# Redesigning a nanobody against a bacterial DUF3024 protein

The target is a bacterial DUF3024 domain-containing protein: MALSEFEIKKCEKEIEDFMKLRRPPAHIRNKLDLGYRIDGQSVEIFEIRPQWRDPSKNMETPVAKATFVKTQGCWKVFWQRADLKWHGYEPAPKVKSFKDFLKIVAEDKHACFFG

The starting nanobody, numbered sequentially along its chain: EVQLVESGGGLVQPGGSLRLSCAASGRTISLYTMAWYRQAPGKGRELVAGIRISGRTGYADSVKGRFTISRDNAKNTLYLQMNSLRPEDTAVYYCAASSSALSLRLAFEEGAMQYWGQGTLVTVSS

Computed backbone of the complex, before any changes:
Amino acid sequence: MALSEFEIKKCEKEIEDFMKLRRPPAHIRNKLDLGYRIDGQSVEIFEIRPQWRDPSKNMETPVAKATFVKTQGCWKVFWQRADLKWHGYEPAPKVKSFKDFLKIVAEDKHACFFG
Amino acid sequence: EVQLVESGGGLVQPGGSLRLSCAASGRTISLYTMAWYRQAPGKGRELVAGIRISGRTGYADSVKGRFTISRDNAKNTLYLQMNSLRPEDTAVYYCAASSSALSLRLAFEEGAMQYWGQGTLVTVSS
Repeated sequence: MALSEFEIKKCEKEIEDFMKLRRPPAHIRNKLDLGYRIDGQSVEIFEIRPQWRDPSKNMETPVAKATFVKTQGCWKVFWQRADLKWHGYEPAPKVKSFKDFLKIVAEDKHACFFG
Repeated sequence: EVQLVESGGGLVQPGGSLRLSCAASGRTISLYTMAWYRQAPGKGRELVAGIRISGRTGYADSVKGRFTISRDNAKNTLYLQMNSLRPEDTAVYYCAASSSALSLRLAFEEGAMQYWGQGTLVTVSS
């Protein structure tokens, strides 16, 4: 079941507030930036960098993902490991709210999201 | 808005020790990347040590094994313990902070720092 339009708008507000605080200063953004997307029941946070082979183009590096599980009323938390696959975030594999997910990512207590 | 105030600088003999403090106000430092930079007379400002939001630390090669960065979230204070001081450590030391949650490969870059203290002078001389 996909997120409702109301749920999407709530997530957008919360992640935009996160981005206002956590994106780098504007003059750094051509070297490294932070972005997000909402896709179905998932919200993904990623870094944006110039491609080394063609710096006029960007690449996205996945950082964190939260997937809403409506039947359980919770968000599953994922991070991307060196195998370039999404893995459950073992310290807190599920959280009750999207704000809790954002707090976990910002705190990065186990250096899984930003190192 | 975060305000940073350094203290603990002074005159010390070679081989001596100092501990610098950086008191933060306005925001709690637990969700900030923080770092110490220094600027010797006539030189550019350079990274000395940094601490990631996660708590992982990094050091300039010139200070590894002699300096230790730490923070006390309860006191909202960043520290730099400087041991085995040398004349070339003479500089104004600056505390810096950034709320950016980006990879630490760029987080300690001087241009990524959003807030700066006014500095504290350390002089290492006989």

Every structure and binding outcome here is a computed prediction, and nothing has been measured.

## Trial 1: A101L

Problem: In the binder's CDR3 loop, A101 rests against target R22 and F114, sharing a backbone hydrogen bond with R22. How would A101L change the interaction?

Solution: It is predicted to strengthen it, and this becomes the running best. Leucine keeps those contacts and also reaches target F18 and A106. It probably fills a hydrophobic pocket that alanine leaves partly empty.

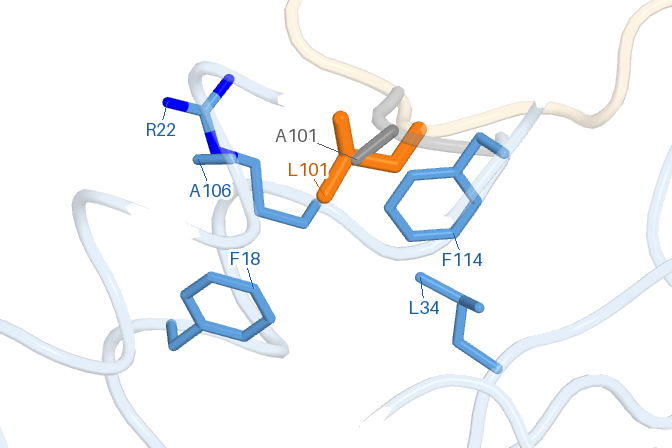
A101L beside target F18, R22, A106 and F114, with the old side chain gray, the new one orange and target residues blue. These views use one predicted model apiece and draw its polar contacts as dashes; only those that persist from model to model count as bonds in the text.

## Trial 2: S99D, L101I, S103G

Problem: Binder S99 hydrogen-bonds to target L21 and R22, L101 fills the pocket, and S103 grazes target L32, E47 and F114. With S99D, L101I and S103G, does binding drop?

Solution: Yes, predicted binding drops sharply. No reliable bound structure emerges, so the cause is unclear. Aspartate may be a poor partner for the backbone of target L21, but no replacement can be singled out.

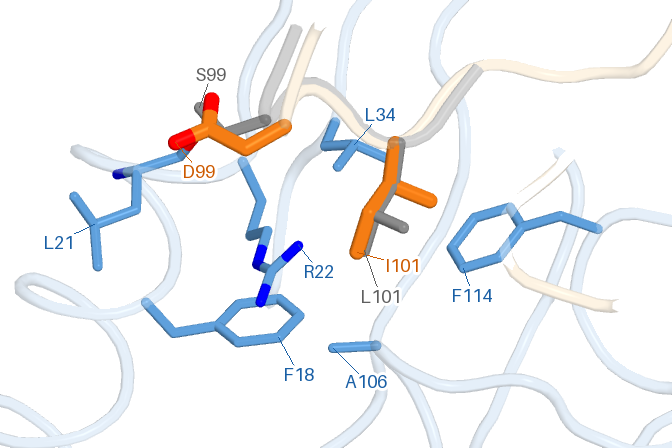
L101I and S99D with target F18, L21, R22 and F114.

## Trial 3: I53R, S100G, S103R

Problem: Binder I53, in CDR2, touches target E107. S100 bonds to the backbone of target R23 and touches P24, while binder S103 skims target E47. Is the I53R, S100G, S103R variant better or worse than the running best?

Solution: Much worse, by prediction. Its placement is too uncertain to read contacts from. Two bulky cations and a flexible glycine may together disturb the fit.

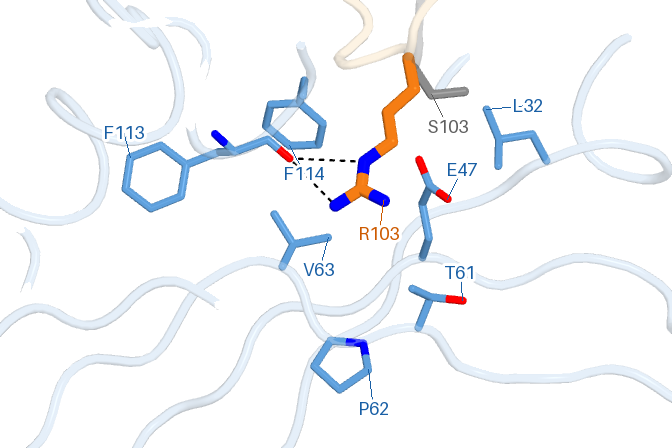
S103R with target L32, E47, P62 and F114.

## Trial 4: S100F

Problem: Binder S100 lies against target P24 and hydrogen-bonds to the R23 backbone. How would S100F change the interaction?

Solution: Predicted binding is about the same, so the running best keeps serine. Phenylalanine loses the hydrogen bond but spreads across target R23, P24 and P25. Packing a ring against prolines plausibly offsets the loss.

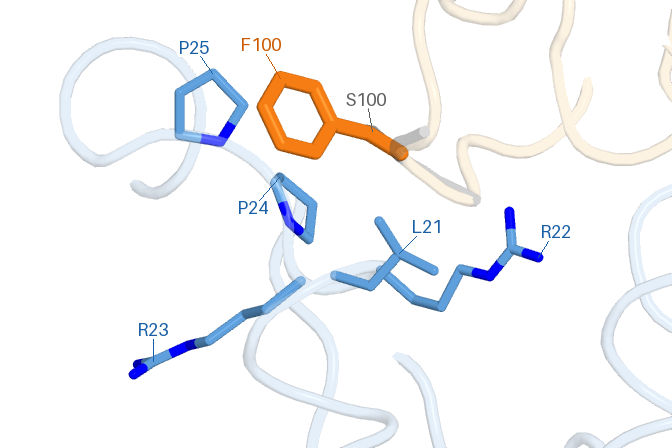
S100F with target R23, P24 and P25.

## Trial 5: R52L, S99G, S100N

Problem: Binder R52, in CDR2, bonds to the target backbone at F114 and G115. Binder S99 and S100 do likewise at L21 and R23. Does binding drop with R52L, S99G and S100N?

Solution: Yes, computed binding falls steeply. L52 only brushes target G115, G99 keeps just its backbone bond to target R22, and N100 merely touches target P24. Losing the side-chain hydrogen bonds of both serines at once may be too costly.

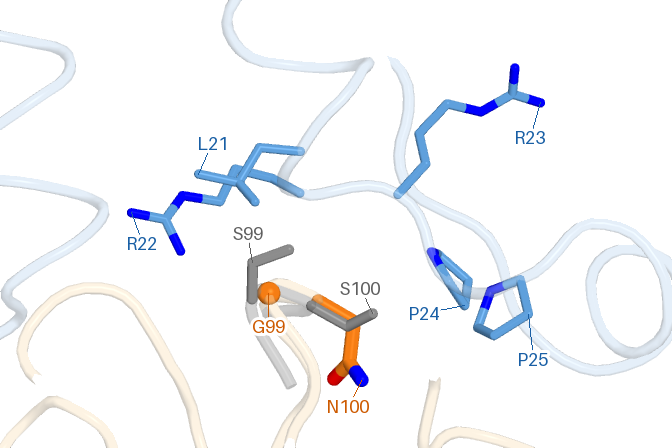
S100N and S99G with target L21, R22, R23 and P24.

## Trial 6: S54R, A112L

Problem: Binder S54, in CDR2, hardly reaches target E107, D108 and K109. A112, in CDR3, sits just as loosely by target P25 and I28. Does the S54R, A112L variant bind the target better or worse than the running best?

Solution: Worse; predicted binding drops. R54 gains a salt bridge to target D108 and bonds to the nearby backbone, while L112 meets target I28. However, binder R52 loses its hydrogen bonds and I53 leaves target E107, suggesting that the arginine unsettles its neighbors.

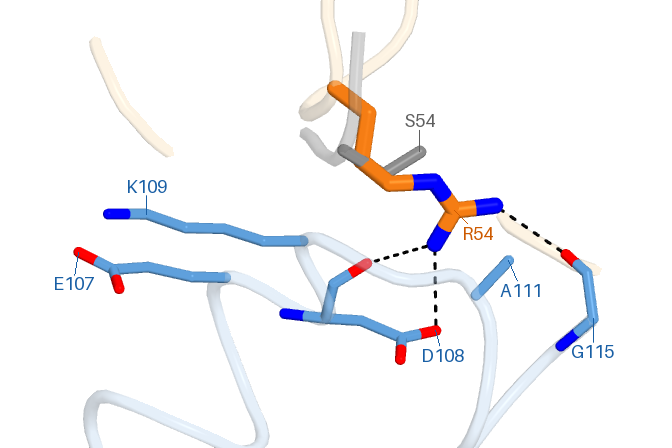
S54R with target D108, K109, A111 and G115.

## Trial 7: R56K, S100D, L101I

Problem: Binder R56, in CDR2, leans on target A111 and G115. S100 holds the target's R23 backbone, and L101 occupies the pocket. What would R56K, S100D and L101I do to the interaction?

Solution: They are predicted to weaken it greatly, leaving no trustworthy model of the complex. L101I also appears in trial 2, making it a suspect, but neither trial isolates it.

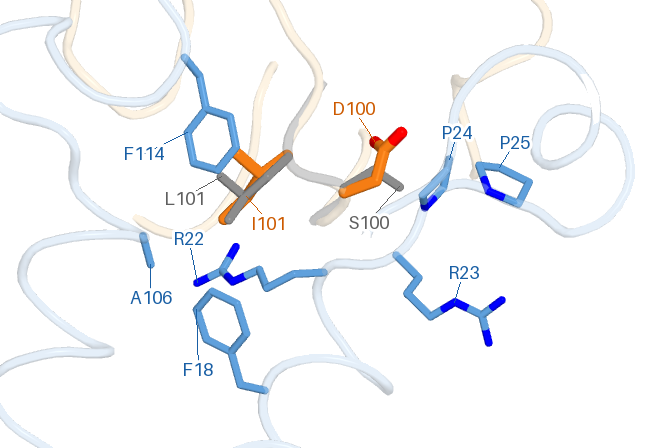
L101I and S100D with target F18, R22, R23, P24 and F114.

## Trial 8: L31I, L106Y

Problem: Binder L31, in CDR1, bonds through its backbone to target R22. Binder L106, in CDR3, touches target L32. Does binding drop with L31I and L106Y?

Solution: No, predicted binding climbs, and both join the running best. I31 keeps the backbone bond, while Y106 retains target L32 and adds R49. Aromatic rings pack well against arginine, so tyrosine may be helping, though the replacements are not tested separately.

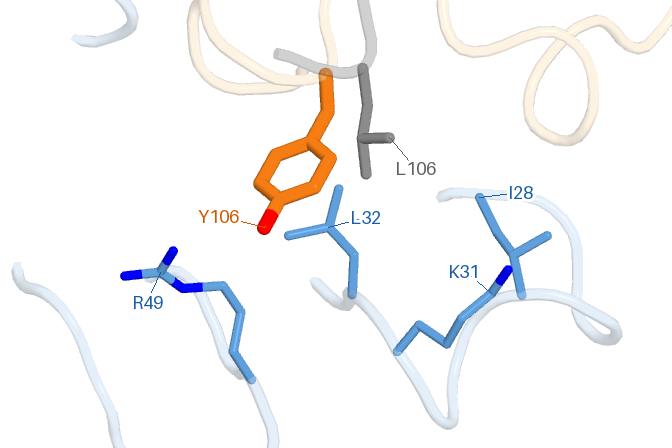
L106Y with target I28, K31, L32 and R49.

## Trial 9: I31V, L101I

Problem: Binder I31 bonds to target R22, and L101 contacts target F18, R22, A106 and F114. Is the I31V, L101I variant better or worse than the running best?

Solution: Worse, according to the prediction. V31 preserves the backbone bond, but I101 no longer reaches target F18. Isoleucine branches closer to the backbone than leucine and probably fills the pocket less well, although valine could also contribute.

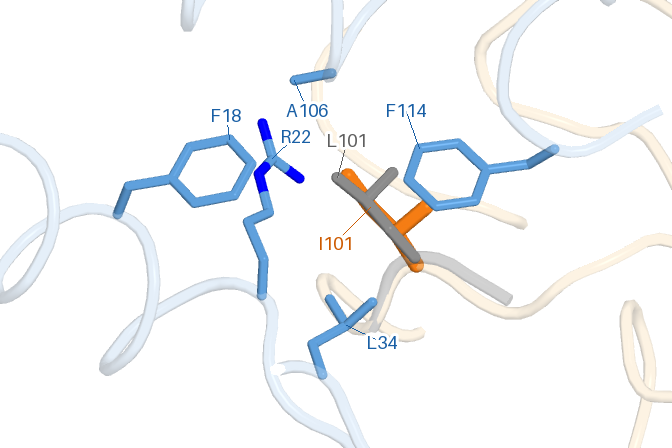
L101I with target F18, R22, A106 and F114.

## Trial 10: I53R, S99T, L101A

Problem: Binder I53 touches target E107, S99 bonds to target L21 and R22, and L101 reaches target F18. How would I53R, S99T and L101A change the interaction?

Solution: They are expected to weaken it severely. T99 keeps serine's contacts, but A101 loses target F18 and A106, undoing the first trial's gain. R53 bonds to the backbone of target A106 yet sits near target R22, probably adding charge repulsion.

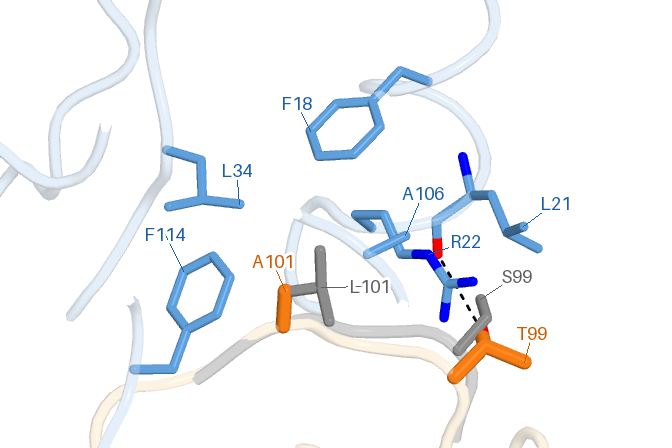
L101A and S99T with target F18, L21, R22 and A106.

## Trial 11: R52L, S99T, A112V

Problem: Binder R52 bonds to the backbone of target G115, S99 holds target L21 and R22, and A112 grazes target P25 and I28. Does binding drop with R52L, S99T and A112V?

Solution: No, computed binding rises, and all three are carried forward. L52 only skims target F114, T99 preserves serine's bonds, and V112 lightly meets target P25, I28 and L32. These contacts explain little. The benefit may be indirect: binder S54 now touches target A111, L102 trades target P24 for E47, and binder R105 no longer crowds the like-charged target R49.

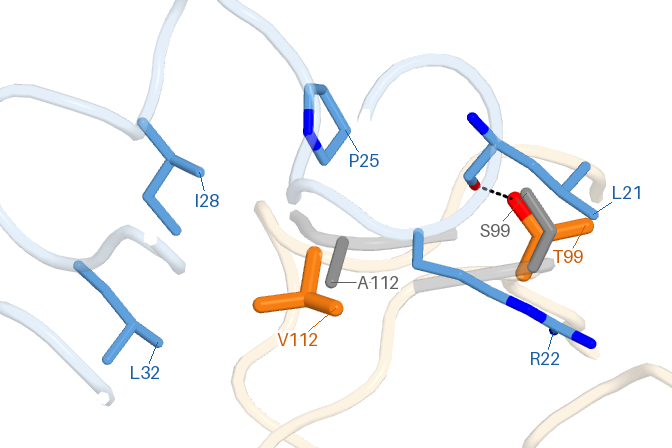
S99T and A112V with target L21, R22, P25, I28 and L32.

## Trial 12: L52R

Problem: Binder L52 makes only glancing contact with target F114. With arginine restored by L52R, is the nanobody a better or worse binder than the running best?

Solution: Worse; predicted binding drops, even though arginine regains backbone bonds to target F114 and G115. Binder S54, S100 and L102 lose their packing on target A111, P24 and E47, respectively. This lone reversal shows that leucine is favored here, perhaps because it lets the loops settle better.

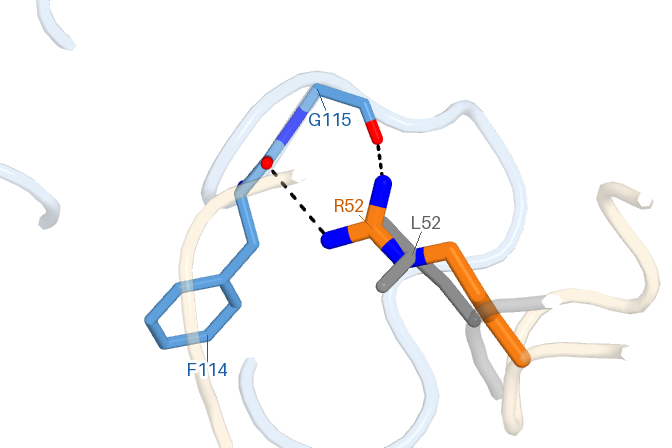
L52R with target F114 and G115.

## Trial 13: L101Y, S103R

Problem: Binder L101 sits in the pocket, and S103 hydrogen-bonds to target E47. How would L101Y and S103R change the interaction?

Solution: The modelled interaction becomes much weaker. Y101 loses target F18 and touches D108 instead, suggesting that tyrosine is too large or polar for the pocket. R103 forms a salt bridge with target E47 and bonds to the P62 backbone, but gives up serine's hydrogen bonds. Either replacement could be responsible.

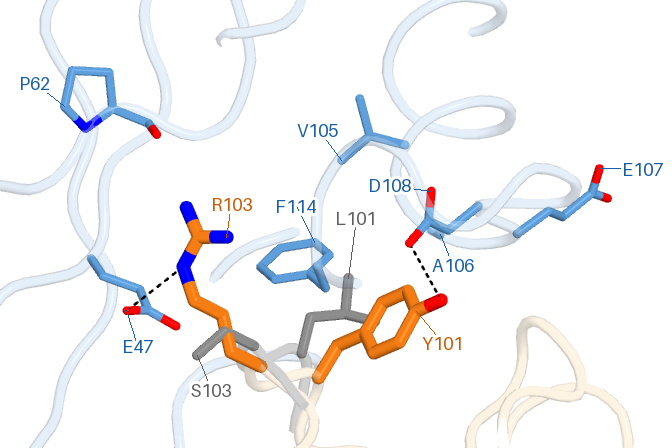
L101Y and S103R with target E47, P62, A106, D108 and F114.

## Trial 14: S100Y, L101E, V112P

Problem: Binder S100 contacts target R23 and P24, L101 fills the pocket, and V112 brushes target P25, I28 and L32. Does binding drop with S100Y, L101E and V112P?

Solution: Yes, predicted binding plunges, and the binder finds no dependable position. Burying glutamate among hydrophobic residues is a plausible cause, and proline could also distort the loop.

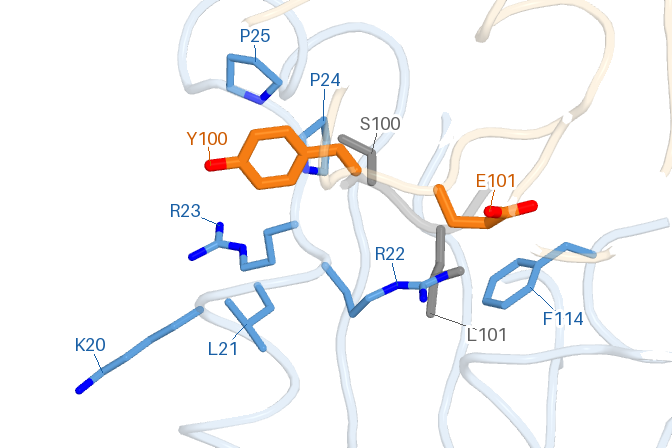
S100Y and L101E with target R22, R23, P24 and F114.

## Trial 15: I53Y, Y106F, V112L

Problem: Binder I53 touches target E107, and V112 lies loosely near target I28. Binder Y106 rests on target L32, E47 and R49, hydrogen-bonding to R49. Is the I53Y, Y106F, V112L variant better or worse?

Solution: Far worse, by prediction. Y53 and L112 both touch more of the target, but F106, lacking the hydroxyl, loses target E47 and the R49 bond. Binder S100 also lets go of target R23 and P24. The added bulk may displace CDR3 while a polar anchor disappears.

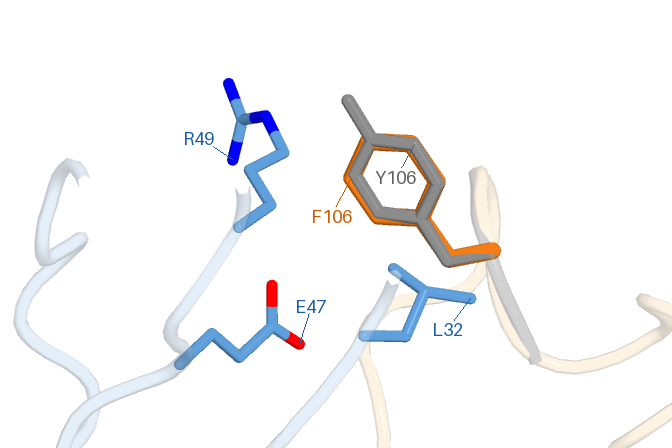
Y106F with target L32, E47 and R49.

## Trial 16: R56S

Problem: Binder R56 lies against target A111 and G115 and bonds to the G115 backbone. How would R56S change the interaction?

Solution: It is expected to change little, and the running best keeps arginine. Serine loses the packing but still bonds to target G115, so arginine's length and charge appear dispensable.

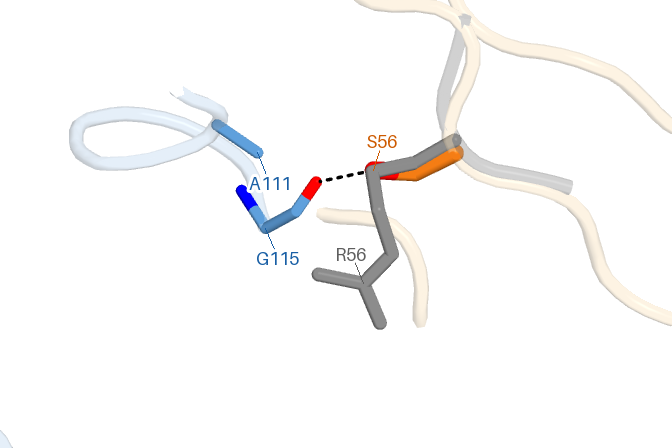
R56S with target A111 and G115.

## Trial 17: Y106E

Problem: Binder Y106 spans target L32, E47 and R49, with a hydrogen bond to R49. Does binding drop with Y106E?

Solution: Yes, computed binding drops. Glutamate keeps target L32 and forms a salt bridge with R49, but no longer touches E47. Binder L102 and S103 each lose an interaction with target E47 too. A negative charge probably suits this patch poorly because the target's arginine has an acidic neighbor.

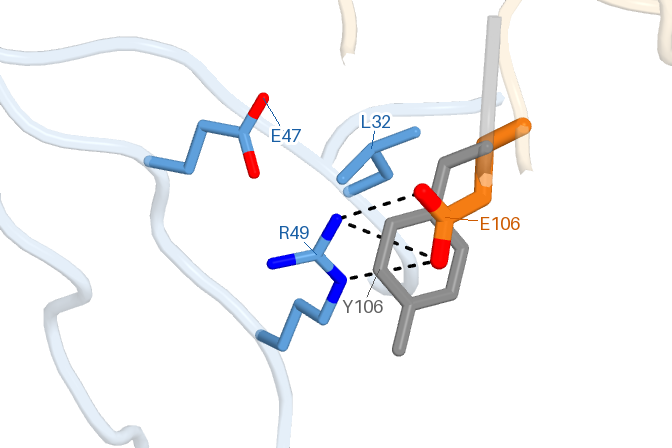
Y106E with target L32, E47 and R49.

## Trial 18: L101F, L102I, Y106E

Problem: Binder L101 fills the pocket, L102 touches target L32 and E47, and Y106 bonds to target R49. How does the L101F, L102I, Y106E variant compare with the running best at binding the target?

Solution: Predicted binding is much worse. F101 keeps leucine's contacts, I102 exchanges target E47 for P24, and E106 again pairs with target R49. Y106E probably accounts for part of the decline, but the contacts do not clearly explain the rest.

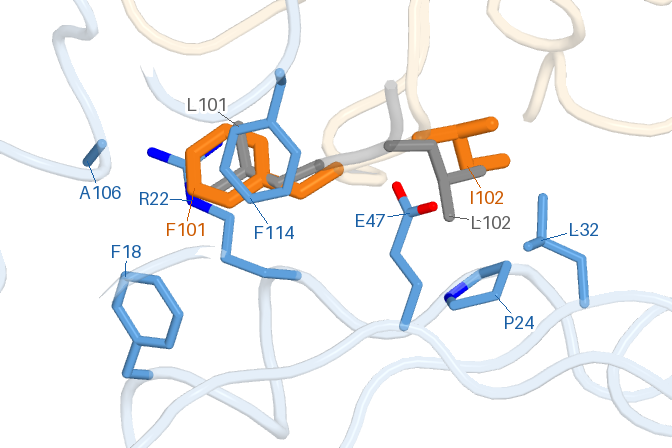
L101F and L102I with target F18, P24, L32, E47 and F114.

## The resulting design

The overall best comes from trial 11. It carries L31I, R52L, S99T, A101L, L106Y and A112V, and is predicted to bind far better than the starting nanobody.

Its sequence: EVQLVESGGGLVQPGGSLRLSCAASGRTISIYTMAWYRQAPGKGRELVAGILISGRTGYADSVKGRFTISRDNAKNTLYLQMNSLRPEDTAVYYCAASTSLLSLRYAFEEGVMQYWGQGTLVTVSS

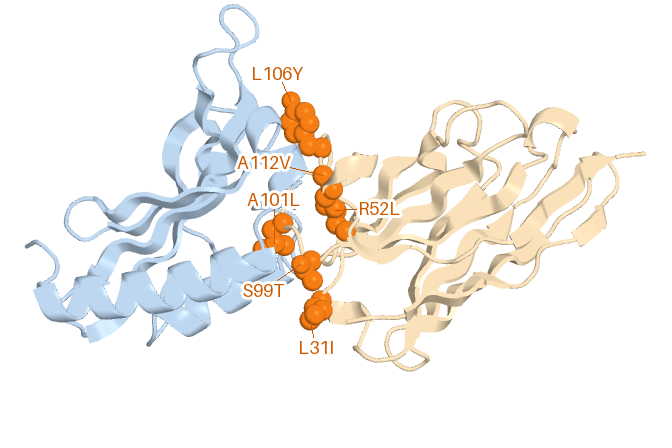
The final complex, with the target pale blue, the binder pale orange and side chains that differ from the start as orange spheres.

## What this target wants

The predictions favor an interface carried by CDR3, with leucine at binder position 101 in the pocket formed by target F18, R22, A106 and F114. Alanine does less well there. Isoleucine, phenylalanine, tyrosine and glutamate appear only in losing variants, though always alongside other replacements.

Around that anchor, the favored design uses small hydroxyl side chains: binder T99 and S100 bond to the target backbone, and S103 to target E47. Position 100 also tolerates phenylalanine. Binder L102 and Y106 cover target L32 and E47, with tyrosine offering target R49 both a ring and an uncharged hydrogen-bonding group.

In CDR2, the predictions prefer leucine to arginine at 52, retain isoleucine at 53, and accept arginine or serine at 56. They argue against adding charge merely to make a salt bridge: every variant that introduces arginine at binder position 53, 54 or 103, or an acid at 99, 100, 101 or 106, is predicted to bind less well.